Designing a minibinder against a Lysobacter DUF4926 protein

The target is a DUF4926 domain-containing protein from an unclassified Lysobacter.

Target sequence: MRIAEHALVRIVAPIPVERVDGSFGDGRPPAMGDIGVVVHVYPILPAHEPMFIVEGVADGGRARWLADVKASELAPVESTATQRPSA

Starting binder: SRAALERAAKRGAHILRKNQEYLSSSPEVSPEEIIREQREFVESQKRTLREMAAAAGEDAEPFARMLEDELERLIAELQ

Folding the sequences together gives this model.
Amino acid sequence: MRIAEHALVRIVAPIPVERVDGSFGDGRPPAMGDIGVVVHVYPILPAHEPMFIVEGVADGGRARWLADVKASELAPVESTATQRPSA
Amino acid sequence: SRAALERAAKRGAHILRKNQEYLSSSPEVSPEEIIREQREFVESQKRTLREMAAAAGEDAEPFARMLEDELERLIAELQ
Repeated sequence: MRIAEHALVRIVAPIPVERVDGSFGDGRPPAMGDIGVVVHVYPILPAHEPMFIVEGVADGGRARWLADVKASELAPVESTATQRPSA
Repeated sequence: SRAALERAAKRGAHILRKNQEYLSSSPEVSPEEIIREQREFVESQKRTLREMAAAAGEDAEPFARMLEDELERLIAELQ
């Protein structure tokens, strides 16, 4: 469990159009490699894969899209130095 | 700043709708739990809008109150 509200994430799988809010942002759909911010963590239910609402951000920080994203479709992004220096 | 308030409210409304659908589709979640969670979310969003308006100063508060009223109408509609 590594993804929390406000976390930066990267899209690593295609997102079905049915899970994208078509009225948000500039109309460009989510794409593999896109960066976004988790704006909502759905309550965890026993038979469900963890899911999130993610807002895609452009290089200027401008909002680009809004979509429901499964845990398997994203990966966390660290905004600072590499994850861990070698010991 | 009014644009930021509107964006925050639109995002809040979207989340409220999506969370309602998500919780309602699960038989494990009681109606009482859904009502409680959604009410807590709306109160949190209203607090956020008020804080943003106070930080923005001047005429932002009446605009934020209008957005809060929209959230109240939405949660009533969903229940």

All structures and changes in binding described here come from prediction, not experiment.

1. What does S26->I + E37->M do to the starting binder? Its loop residue S26 grazes target L45 and H48, while E37, on the second helix, grazes target P43. The pair is computed to be unfavorable. Both new side chains settle against the target, I26 on L45 and M37 on P43, but binder Y22 loses L45. That loss may outweigh the gains, though the mutations cannot be judged separately here.

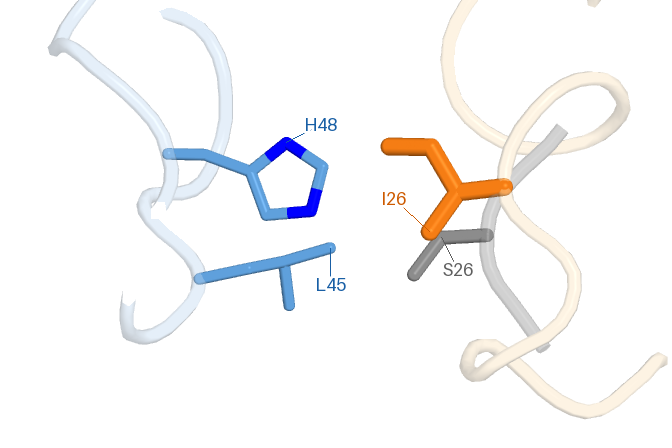
S26->I near target L45 and H48, with the old side chain in gray, the new one in orange and target residues in blue. The close-ups each come from a single predicted structure, whose polar contacts are dashed; the text counts only contacts that most of the models share.

2. How does K18->Y fare? On the binder's first helix, K18 lies against target Y42 and I53 and forms a salt bridge with D68. This mutation is computed to be unfavorable. Tyrosine touches only D68 and has no positive charge to offer it, so the missing bridge and nonpolar contacts probably explain the cost.

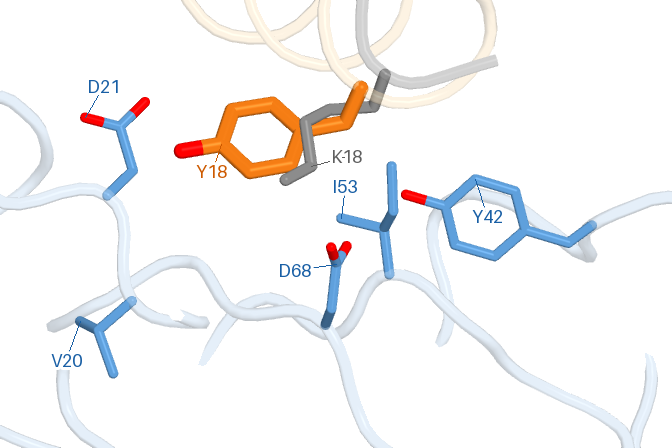
K18->Y with target V20, D21, Y42, I53 and D68.

3. What happens with Y22->R? Binder Y22, also on the first helix, contacts target Y42, P43, L45 and H48, and hydrogen-bonds to the P43 backbone. The change is computed to be strongly unfavorable. No reliable bound arrangement emerges, which suggests that a flexible, charged chain cannot replace the broad ring on this largely nonpolar patch.

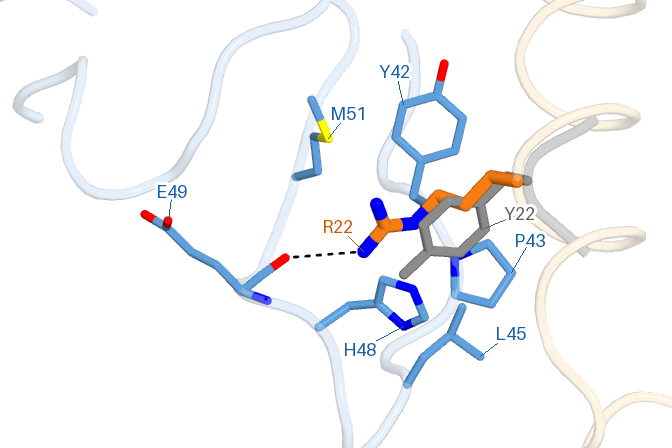
Y22->R with target Y42, P43, L45, H48, E49 and M51.

4. What about I15->N + V29->R? Binder I15 sits on the first helix against target V39, H40 and I53, and V29 reaches target L45 from the loop. Together they are computed to be unfavorable. N15 keeps only H40, while R29 still meets L45. Binder F41 gains target H40, and binder H14 stops resting against target D21. Both mutations put polar groups beside hydrophobic residues, so either could be responsible.

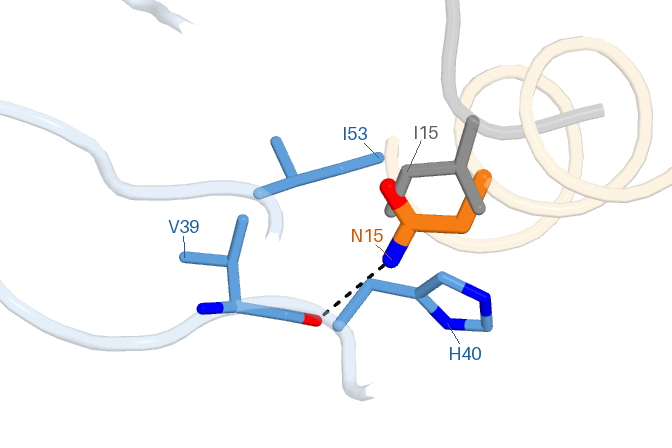
I15->N with target V39, H40 and I53.

5. How does K18->L compare with the lysine, which touches target Y42 and I53 and pairs with D68? Leucine is computed to be unfavorable. It retains I53, and binder N19 picks up Y42, but the salt bridge is gone. As with tyrosine, the likely problem is leaving the acidic D68 without its partner.

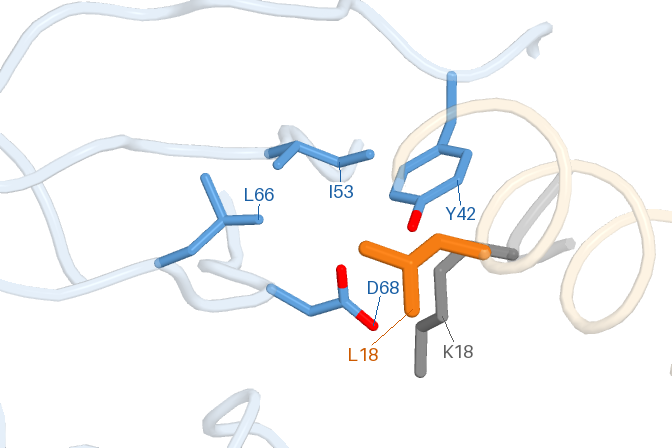
K18->L with target Y42, I53, L66 and D68.

6. And K18->R, at the same spot among target Y42, I53 and D68? Arginine is computed to be favorable, and this design becomes the incumbent, the best so far and the base for further mutations. R18 keeps I53 and the D68 salt bridge, though not the side-chain contact with Y42. Positive charge seems to matter here, and arginine's broad guanidinium group may engage the carboxylate better than lysine's amine does.

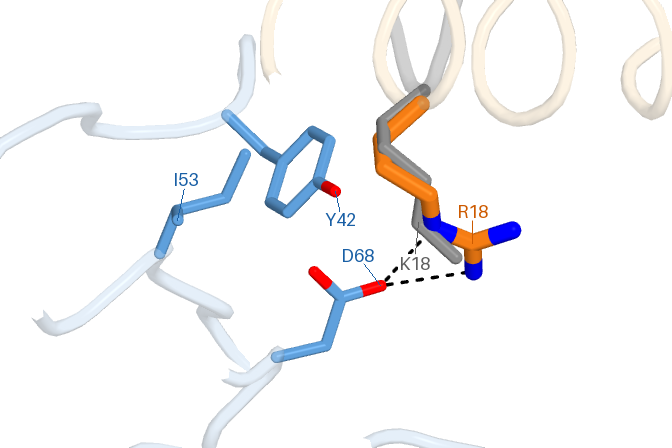
K18->R with target Y42, I53 and D68.

7. What follows from N19->M, where the first-helix asparagine hydrogen-bonds to target H40? The mutation is computed to be roughly neutral and is not kept. Methionine lies against H40 and Y42, and the binder shifts. Its H14 exchanges target I53 for S23 and F24, and its R18 backbone hydrogen-bonds to target Y42. Meanwhile binder R7 and R11 lose target F24 and V39, respectively. Gains and losses appear to cancel.

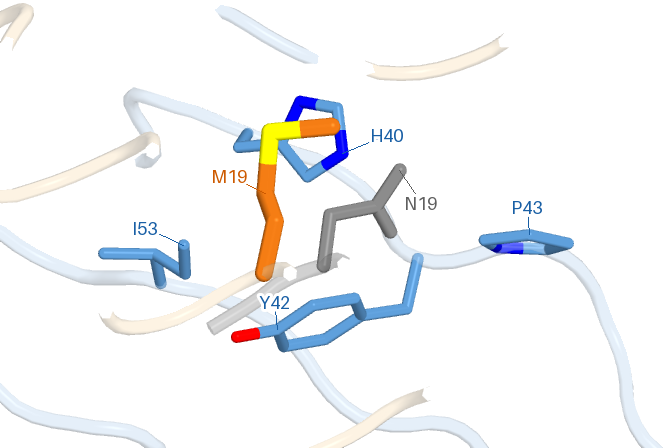
N19->M with target H40, Y42, P43 and I53.

8. What does S26->I do alone? In the incumbent, this serine only brushes target L45. The result is computed to be unfavorable. Isoleucine makes fuller contact with L45, and binder R7 gains target A63, so the contacts do not explain the decline.

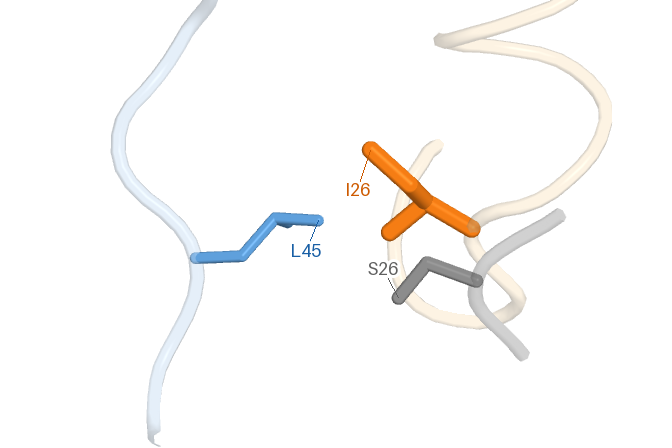
S26->I with target L45.

9. How does L23->H turn out, given that this first-helix leucine rests on target P43? It is computed to be strongly unfavorable. Histidine still touches P43, so no lost contact accounts for it. A rigid, polar ring may simply fit the proline's hydrocarbon surface less well than leucine does.

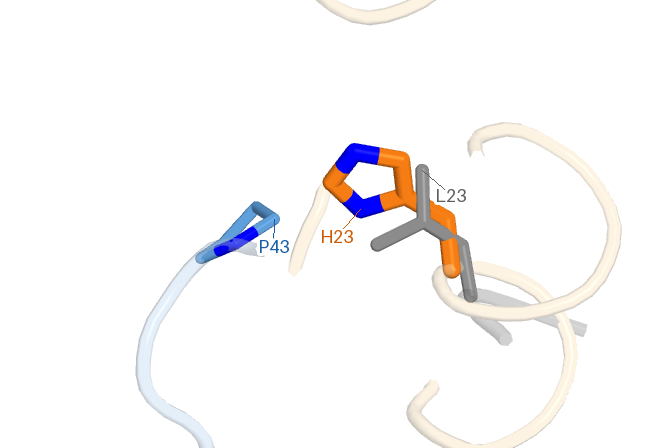
L23->H with target P43.

10. What comes of A13->V + N19->M? Binder A13, on the first helix, has no consistent target contact, while N19 hydrogen-bonds to target H40. This combination is computed to be very unfavorable. V13 also stays clear of the target and M19 meets H40 and Y42, but binder Y22 loses target P43, including the hydrogen bond. Since N19->M alone was computed to be about neutral, suspicion falls on valine, a poorer helix former than alanine, or on the pairing.

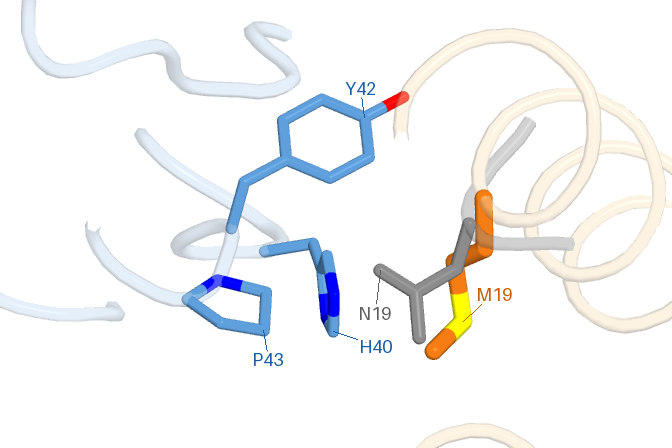
N19->M with target H40, Y42 and P43.

11. What of N19->M + S26->I, replacing the hydrogen-bond partner of target H40 and the serine that skims target L45? The pair is computed to be favorable and gives the new incumbent. M19 lies against H40 and Y42, and I26 against L45 and H48. Binder H14 again trades target I53 for S23 and F24, and binder R11 rests against target E55. Binder R7 leaves target F24, and binder Y22 gives up its hydrogen bond to target P43. Neither mutation was predicted to help alone, so perhaps methionine seats the binder where isoleucine fits better.

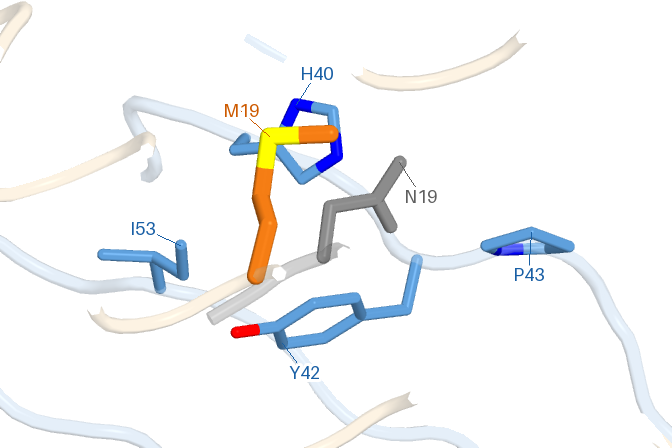
N19->M with target H40, Y42, P43 and I53.

12. What is the effect of I15->V, at the residue touching target V39, H40 and I53? Binding is computed to be essentially unchanged, and I15 stays. The shorter valine holds H40 and I53 but misses V39, and binder E28 loses a hydrogen bond to target H48. A smaller hydrophobic side chain apparently covers enough of this patch.

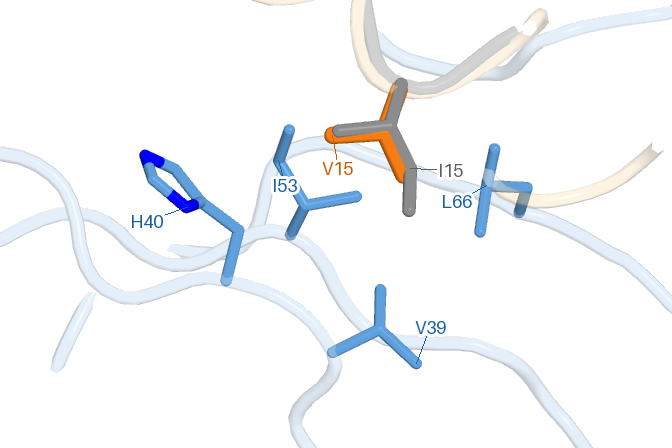
I15->V with target V39, H40, I53 and L66.

13. What does E28->N do to the loop, where the glutamate hydrogen-bonds to target H48? It is computed to make little difference, so the incumbent stands. N28 finds no lasting partner, and binder R18 slips off target I53. The hydrogen bond probably contributes little, as is common where water can compete.

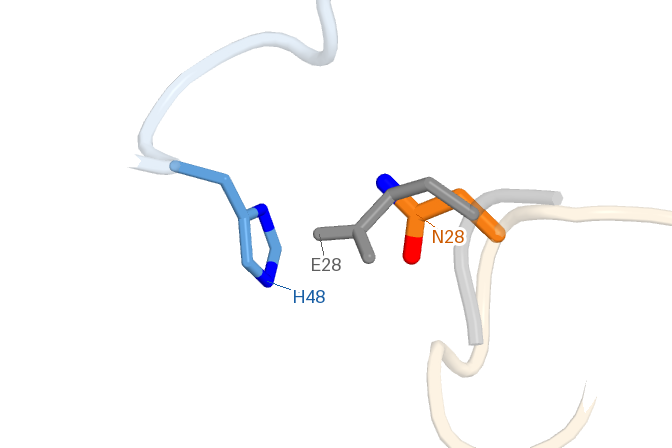
E28->N with target H48.

14. Does R47->E matter, on the second helix where the arginine has no regular target contact? The charge reversal is computed to be about neutral and is left behind. E47 makes no steady contact either, which likely explains the indifference. Elsewhere, binder R18 gains target D21, and binder E28 loses its bond to target H48.

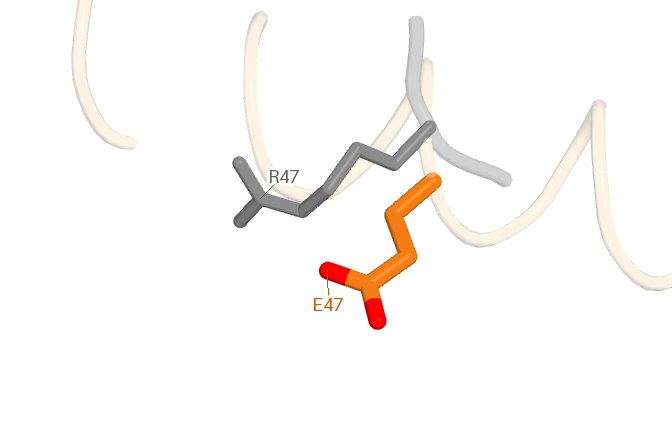
R47->E, with no target residue close enough to be drawn.

15. How does V29->L play out, with the loop valine already against target L45? Leucine is computed to be favorable and joins the incumbent. Its partner is still L45, so the gain involves no new target residue. The longer hydrophobic side chain may just fit that leucine more snugly.

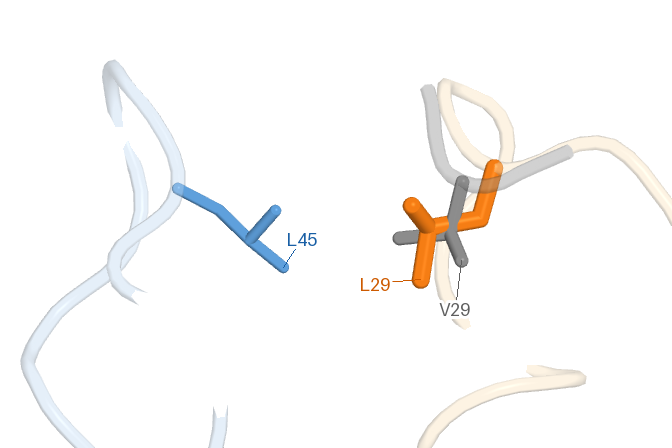
V29->L with target L45.

16. What results from Y22->F + E37->D? Binder Y22 now lies against target Y42 and M51, and binder E37 against target P43. The two are computed to be strongly unfavorable. F22 keeps both partners, and D37 keeps P43 while adding a hydrogen bond to target H40. Binder R18 leaves target I53 and bonds to the backbone of target R19, and binder I26 loses target H48. Removing the hydroxyl or shortening the acid may disturb the fit, but this step cannot say which.

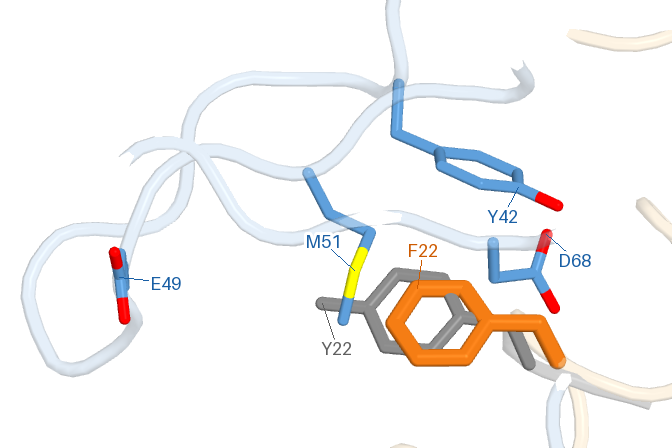
Y22->F with target Y42, E49, M51 and D68.

17. Where does L23->E lead, with the leucine now touching target Y42 and P43? It is computed to be unfavorable. Glutamate retains Y42 but loses P43, while binder R18 gains a hydrogen bond to the backbone of target R19. Taken with the histidine result, this suggests that the surface around P43 prefers a nonpolar side chain at binder position 23.

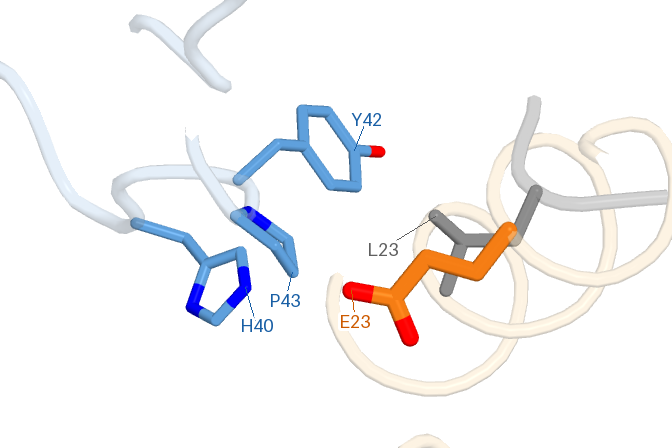
L23->E with target H40, Y42 and P43.

The best design overall comes from step 15 and carries K18->R + N19->M + S26->I + V29->L. It is computed to be far more favorable than the start, with a confidently predicted interface.

Final binder: SRAALERAAKRGAHILRRMQEYLSSIPELSPEEIIREQREFVESQKRTLREMAAAAGEDAEPFARMLEDELERLIAELQ

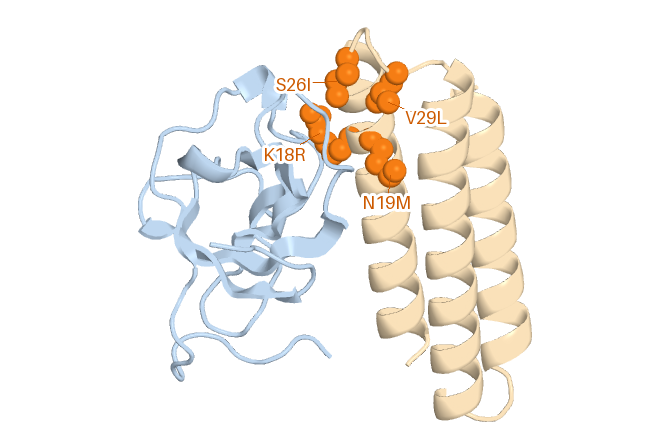
The final complex, with the target in pale blue, the binder in pale orange and side chains that differ from the start as orange spheres.

The predictions favor a binder whose first helix and following loop lay hydrophobic side chains along the target, supported by salt bridges. Binder position 18 calls for a positive charge, preferably arginine, facing target D68. Binder R11 pairs with target E55, and binder H14 hydrogen-bonds to target D21, although neither was mutated.

For the nonpolar contacts, the predictions favor isoleucine or valine at binder position 15 against target H40 and I53, tyrosine at 22 against Y42 and M51, leucine at 23 against Y42 and P43, and leucine at 29 against L45. Methionine at 19, on target H40 and Y42, and isoleucine at 26, on L45 and H48, are favored only together. Binder positions 28 and 47 appear tolerant.

The predictions argue against an uncharged residue at binder position 18, arginine at 22, and histidine or glutamate at 23. They also give reason for caution with A13->V, I15->N, Y22->F, V29->R, E37->M and E37->D, each tested only in a pair computed to be unfavorable.